# Tuning a minibinder against a DUF1428 family protein

The target was a DUF1428 family protein from Bacillaceae.

Target sequence: MYTVLCFFRVKKKNVEQFVKMTRKSGDILESHGTISHHVYFSNMLTGRQGSMGVLNLMEVDEDEELLMAQSVFNSEDHYYEVMKSVKSNDMIHYLDEYLKDLVEMTRVVTSSFTTKHPQ

Starting minibinder: SAEELKEAAEKIASEAFDAYYKGPDQKDAGREILGALSDEELDLVVEFMMEYFKKRREAEEEEEQ

Here is the predicted structure of the unmutated complex.
């Protein structure tokens, strides 16, 4: 399993539009092979039981919400196959342009994780 | 009705698609149109927009031949 997590700081006034369009982008990704795509709202961002909360790592302004999108793939190779498949998709391009105006791209945080330990 | 919803979605998709190609000044108008839709309306509009993009790409390929 290979998963990509993206964190977005979105102005509260734009959250509804951001979520709708990100979900549509996710639907297209799924049609090209992505196992699942989900958009998550923040719930508990402070530390628990002595742990550090995510707000210690990411600054979220008072007029913003922290959202997370997760995309799941069979493997890293599968991820690149899907990305290659959507590269020429005009609707994905349209939605990406829509979304980039709702966020500050330098404040988007991306990461990937795998269940296979790399050598 | 389902037919009335489909016809409305086709009109909306045509408007959003045309706004996308008319230039930067019309880009926000197209976004406002899409942003105001329910999830069901947006699903249909996106299907029509994908068809419009496909037809445009096919026309461009024929011109290059």
């Amino acid at each position: 399993m290979y998963t990509v997590l993206c964190f977005f700081r979105v102005k509260k006034k734009n959250v509804e539009q951001f979520v709708k369009m990100t979900r549509k982008s996710g639907d297209i990704l799924e049609s090209h092979g992505t196992i699942s795509h989900h958009v998550y709202f923040s719930n508990m961002l402070t530390g628990r039981q002595g742990s550090m909360g995510v707000l210690n790592l990411m600054e979220v302004d008072e007029d913003e919400e922290l959202l997370m999108a997760q995309s799941v793939f069979n493997s890293e190779d599968h991820y690149y196959e899907v990305m290659k498949s959507v590269k020429s998709n005009d609707m994905i391009h349209y939605l990406d342009e829509y979304l980039k105006d709702l966020v500050e791209m330098t404040r988007v945080v991306t990461s990937s994780f795998t269940t296979k330990h790399p050598q | 009705s389902a037919e009335e919803l489909k016809e409305a979605a086709e009109k909306i998709a045509s408007e959003a698609f045309d706004a996308y190609y008319k230039g930067p000044d019309q880009k926000d108008a197209g976004r406002e149109i899409l942003g105001a839709l329910s999830d069901e309306e947006l699903d249909l509009v996106v299907e029509f927009m994908m068809e419009y993009f496909k037809k445009r790409r096919e026309a461009e390929e024929e011109e290059e031949q």

All structures and binding outcomes described here were predicted by computer, and none was measured in an assay.

## Helix 3 and the target's M91, K20 and R23

With the replacement M50I in the binder's third helix, the complex was predicted to form far less readily. Methionine had rested against the target's M91, whereas the mutant could not be placed on the target with confidence. Isoleucine branches close to the backbone and may have fitted poorly here. The starting sequence remained the working design.

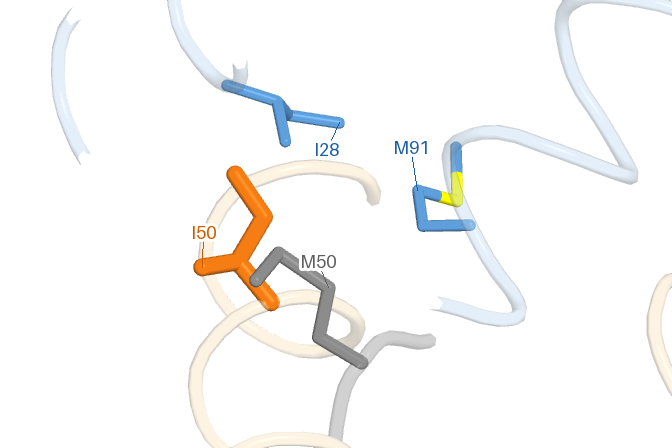
M50I beside the target's I28 and M91, with the old side chain in gray, the new one in orange and target residues in blue. In every panel, a dashed line is a polar contact in that particular model; only those that persist from model to model count as bonds in the text.

The D39E mutant, altered near the start of helix 3, outperformed the working design in predicted binding. Aspartate had only grazed the target's K20, while glutamate lay against it and formed a salt bridge with the target's R23. The extra methylene probably supplied the necessary reach. Although the binder's R31 lost a hydrogen bond to the backbone of target E97, D39E was carried forward.

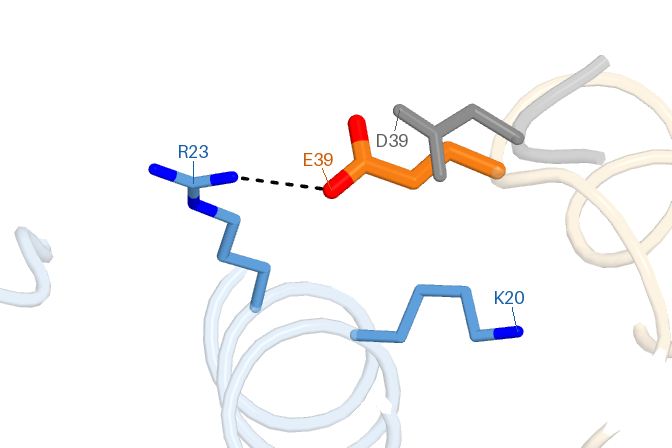
D39E with the target's K20 and R23.

## Helix 2 and the target's Y94 and Y98

In the binder's second helix, G35D sharply decreased predicted affinity. The backbone hydrogen bond from this position to the target's K20 survived, and aspartate added contact with target Q17 and a hydrogen bond to target Y98. However, the binder's R31 lost its backbone hydrogen bond to Y98, and its E39 and F53 no longer packed against target K20 and Y94, respectively. Making room for a side chain seems to have cost more than it returned.

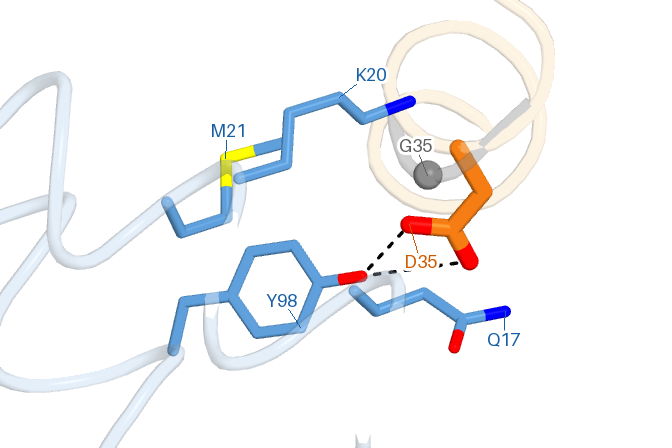
G35D among the target's Q17, K20, M21 and Y98.

After D28K, also in helix 2, the modelled interface was plausibly more stable. Neither aspartate nor lysine held a steady contact with the target, so direct contacts did not explain the gain. Removing a negative charge and adding a positive one may have suited the target's acidic E97 and D101 at a distance. D28K joined D39E in the working design.

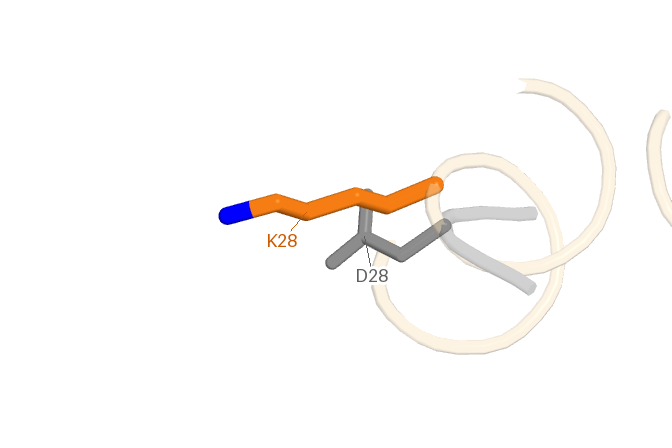
D28K, with no target residue near enough to be drawn.

With G30V in helix 2, the complex was expected to form much less readily. Valine, like glycine, only brushed the target's Y94, and the binder's F53 lost its contact with that ring. The added bulk may have shifted the binder's helices while offering the target little in return. Glycine stayed.

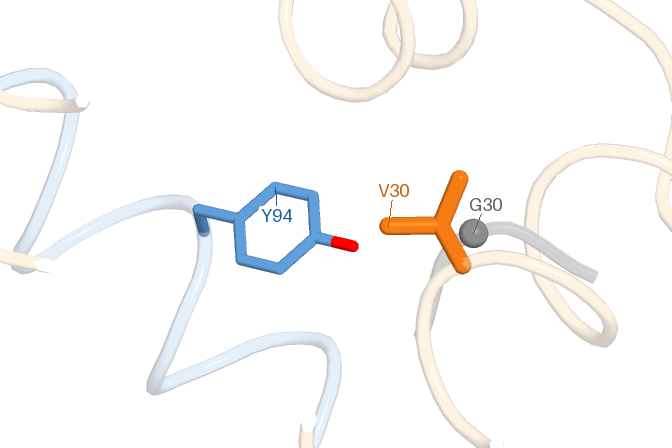
G30V near the target's Y94.

The helix 2 replacement L34Y left the working design as by far the better predicted binder. Leucine had sat against the target's Y94, but the tyrosine mutant yielded no reliable bound arrangement. A larger, rigid ring with a polar tip may not have fitted the space, though there were no dependable new contacts to confirm this.

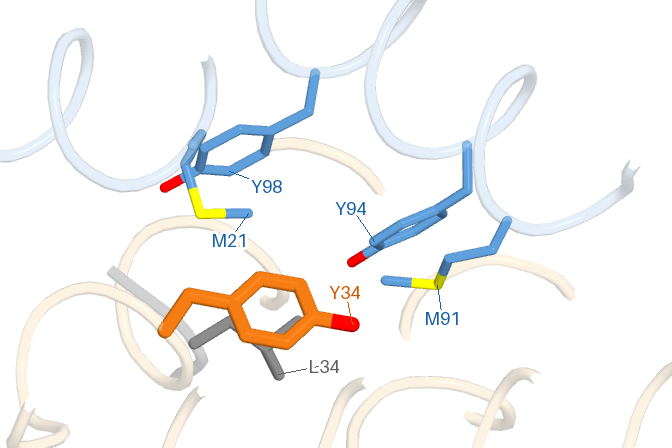
L34Y among the target's M21, M91, Y94 and Y98.

Within the same helix, R31F greatly increased the binder's predicted affinity. Arginine had lain against the target's Y94 and Y98 and formed a salt bridge with its D101. Phenylalanine gave up that bridge, kept both tyrosine contacts and the backbone hydrogen bond to Y98, and added packing against target E97. An aromatic ring probably suited this tyrosine-lined surface better than a flexible, charged chain did. R31F entered the working design alongside D28K/D39E.

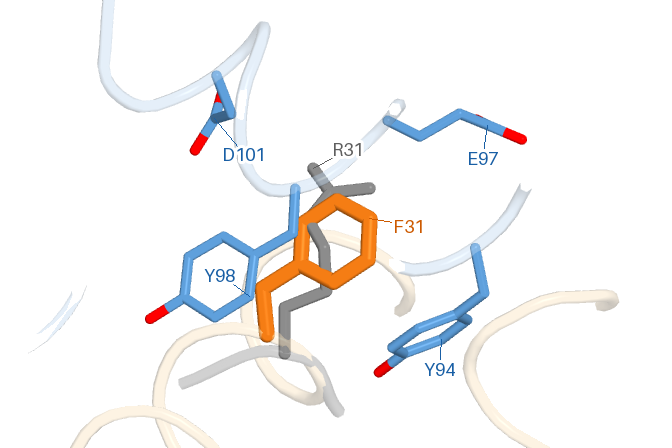
R31F with the target's Y94, E97, Y98 and D101.

## Helix 3 and the target's D90, M91 and Y94

After F53N in helix 3, the interface was predicted to be far less stable. Phenylalanine had spanned the target's D90, M91 and Y94, and with asparagine no trustworthy model of the complex emerged. A small polar amide presumably could not stand in for that broad nonpolar surface, and F53 was retained.

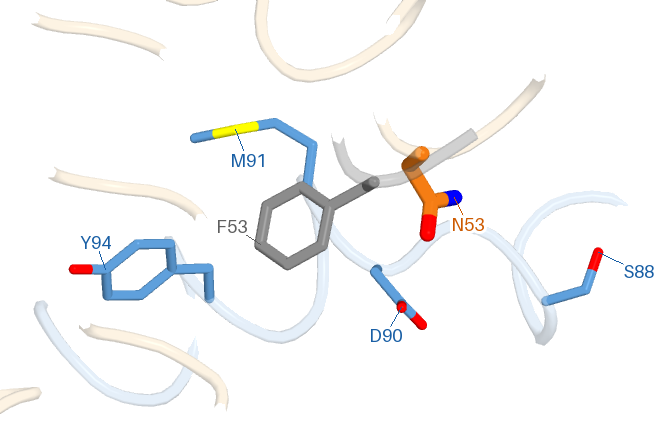
F53N with the target's S88, D90, M91 and Y94.

With M49F, a turn earlier in helix 3, the modelled complex formed far less readily. Both side chains touched the target's M91 and Y94, but their surroundings changed. The binder lost the hydrogen bond from Y20 to target E97, the packing of F53 against target Y94 and the salt bridge from R57 to target D90. New contacts, including a backbone hydrogen bond from binder A16 to Y94, did not compensate. The stiff ring may have nudged the binder out of position.

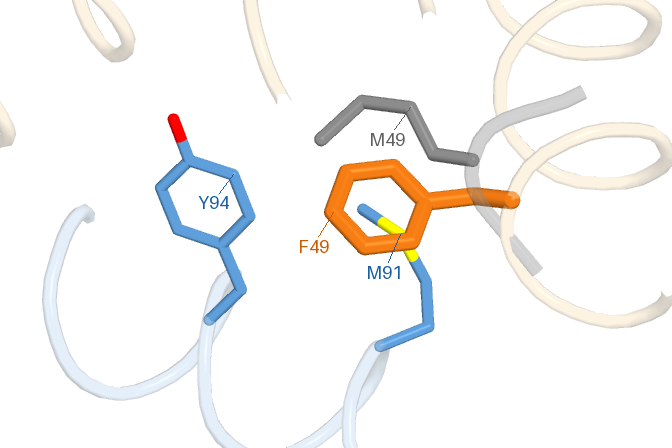
M49F beside the target's M91 and Y94.

## Either side of the loop between helices 2 and 3

G35D was tried again, now on top of D28K/R31F/D39E, and the working design remained the better predicted binder. Aspartate again formed a hydrogen bond with the target's Y98, but the backbone bonds from binder position 35 to target K20 and from binder F31 to Y98 disappeared. Extra packing by the binder's L34 and L42 did not make up the difference. The penalty was milder this time, yet both results suggested that aspartate disturbed a close backbone approach.

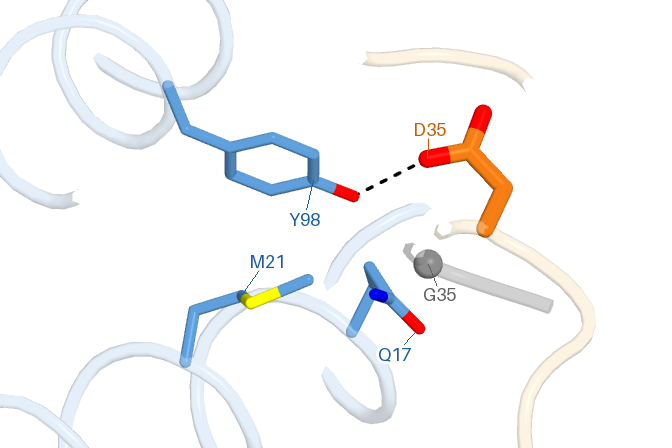
G35D with the target's Q17, M21 and Y98.

In helix 3, D43E left predicted affinity about the same and was not adopted. Either acid formed a salt bridge with the target's K24 while sitting close to the like charge of its D27. The longer side chain apparently did little to shift that balance of attraction and repulsion.

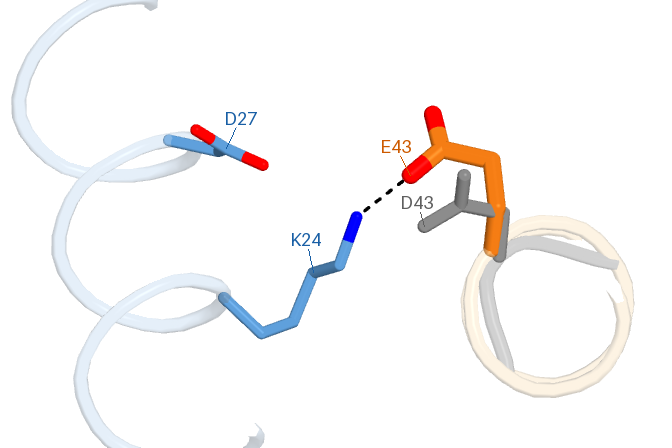
D43E with the target's K24 and D27.

After L34M in helix 2, the modelled interface was plausibly as stable as before. Methionine leaned on the target's Y94 just as leucine had. Taken with the tyrosine mutant, this suggested a site suited to a medium-sized, non-aromatic hydrophobic side chain. The working design kept leucine.

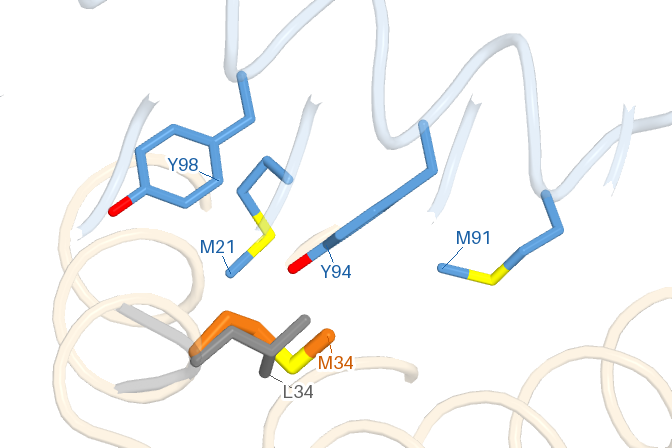
L34M among the target's M21, M91, Y94 and Y98.

## Around the target's M91 and E97

With M49R in helix 3, the complex was predicted to form much less readily. Arginine kept methionine's contact with target M91 and gained a salt bridge to target D90, but let go of target Y94. The binder's M50 and F53 also came away from M91, and its Y20 lost the hydrogen bond to target E97, while its A16 and F17 picked up contacts. A charge in this largely nonpolar patch seems to have rearranged more than the salt bridge could repay.

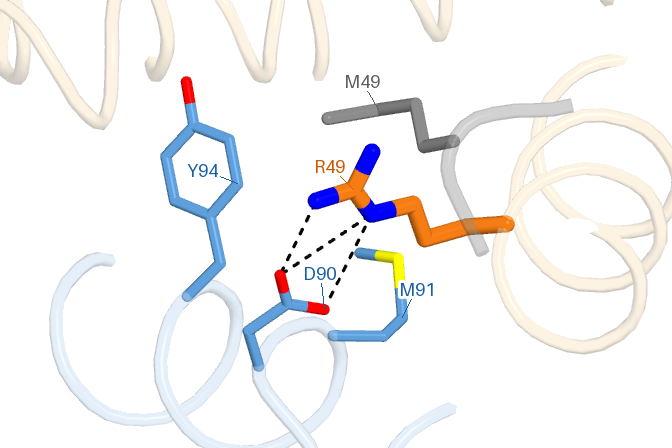
M49R with the target's D90, M91 and Y94.

The neighboring replacement, M50S, roughly matched the working design in predicted binding and was not carried forward. Serine still touched the target's M91, and the binder's L42 gained contact with target K24. Methionine's length thus looked dispensable, hinting that isoleucine's trouble had been its shape, although that mutant was made from the starting sequence.

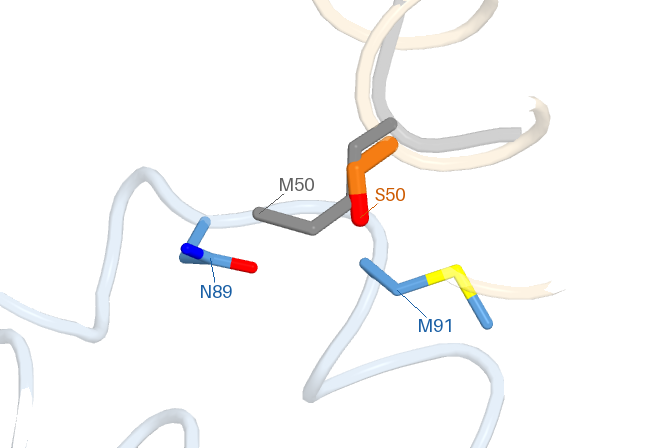
M50S beside the target's N89 and M91.

In the binder's first helix, Y20I decreased predicted affinity. Tyrosine had packed against the target's Y94 and E97 and formed a hydrogen bond with the latter, whereas isoleucine kept only the Y94 contact. The binder's K27 and F31 made new contacts with Y94, but its F53 lost hold of that ring. Tyrosine's reach and hydroxyl group probably both mattered, and it stayed.

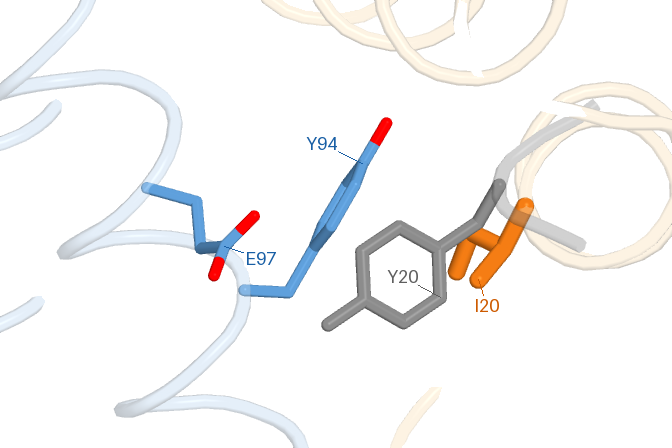
Y20I with the target's Y94 and E97.

After M50Q in helix 3, the computed interface was plausibly about as stable as before. Glutamine, which like methionine is flexible and unbranched near the backbone, preserved the contact with target M91. The position again appeared to accept a polar residue, but the working design kept methionine.

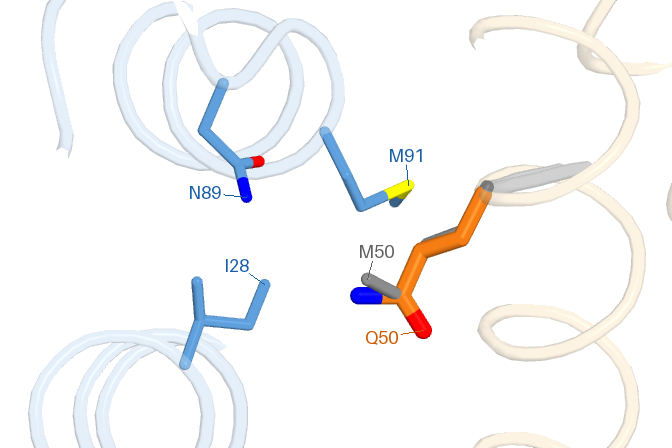
M50Q with the target's I28, N89 and M91.

## Near the target's D101 and K24

With K28R in helix 2, the complex was expected to form about as readily. Lysine had only skimmed the target's D101 in the working design, while arginine formed a salt bridge with it. The bridge brought no evident benefit, perhaps because the positive charge already did its job from a distance. Lysine was retained.

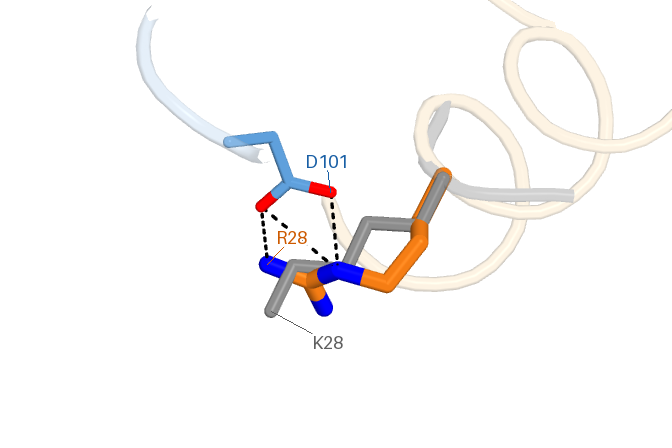
K28R beside the target's D101.

The V46L mutant, altered in helix 3, fell short of the working design in predicted binding. Leucine touched the target's K24 and M91 as valine had. However, the binder's E39 and L42 lost their packing against target K20, and E39 lost its salt bridge to target R23. Since helix 2 gained contacts with the target's Y98 and D101, the larger side chain may have tilted the start of helix 3 away.

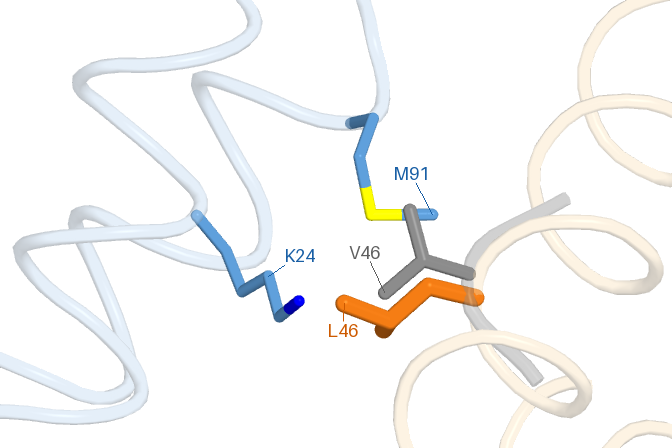
V46L with the target's K24 and M91.

In helix 2, K28I greatly decreased predicted affinity. Where lysine had hardly reached the target's D101, isoleucine settled against its Y94 and E97. The binder's Y20 lost its contacts with both and bonded instead to the backbone of target D90, while the binder's I12 and A16 moved onto Y94. This looked like a shift of the whole binder, possibly driven by burial of the new hydrophobic side chain. The replacement was not kept.

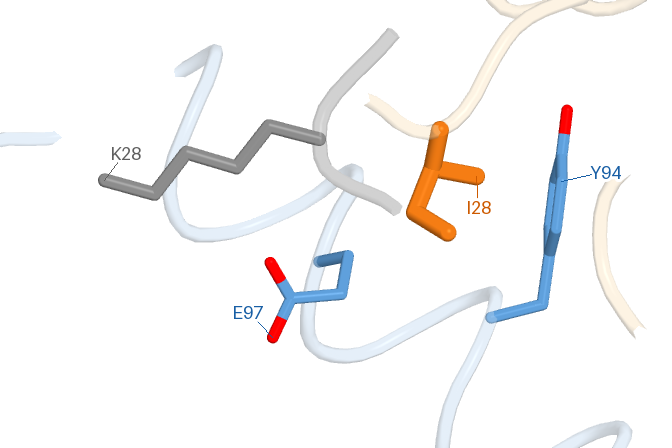
K28I with the target's Y94 and E97, showing the old binder overlaid on the new pose.

## What this target wants from a binder

The best design overall carried D28K/R31F/D39E and was predicted to bind far better than the starting minibinder, with a confidently modelled interface.

Final sequence: SAEELKEAAEKIASEAFDAYYKGPDQKKAGFEILGALSEEELDLVVEFMMEYFKKRREAEEEEEQ

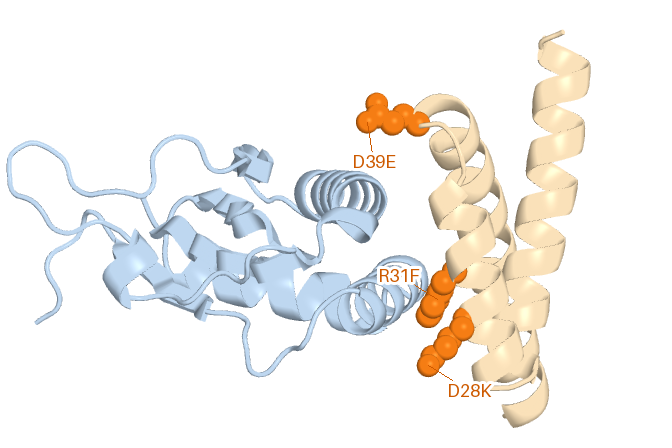
The whole final complex, with the target in pale blue, the binder in pale orange and side chains that differ from the start as orange spheres.

The predictions favored a closely fitted, largely nonpolar surface over the target's M91, Y94 and Y98. On the binder, that meant phenylalanine at 31 and 53, leucine or methionine at 34, compact valine at 46 and flexible methionine at 49. Tyrosine at 20 added both packing and a hydrogen bond to target E97.

Around that core, they favored complementary charges: glutamate at binder position 39 to reach target R23, either acid at 43 for target K24, and lysine or arginine at 28 near target D101. The binder's K27 and R57 formed salt bridges with target E97 and D90, respectively, but were never varied. Binder position 50 accepted methionine, serine or glutamine, though isoleucine fared badly in the starting design.

The predictions disfavored larger side chains at binder positions 34, 46 and 49, and the replacement of glycine with valine at 30 or aspartate at 35. They also went against a small polar residue at 53 and isoleucine at 20 or 28. A new hydrogen bond or salt bridge was no guarantee of better predicted binding, especially when it came at the expense of the surrounding fit.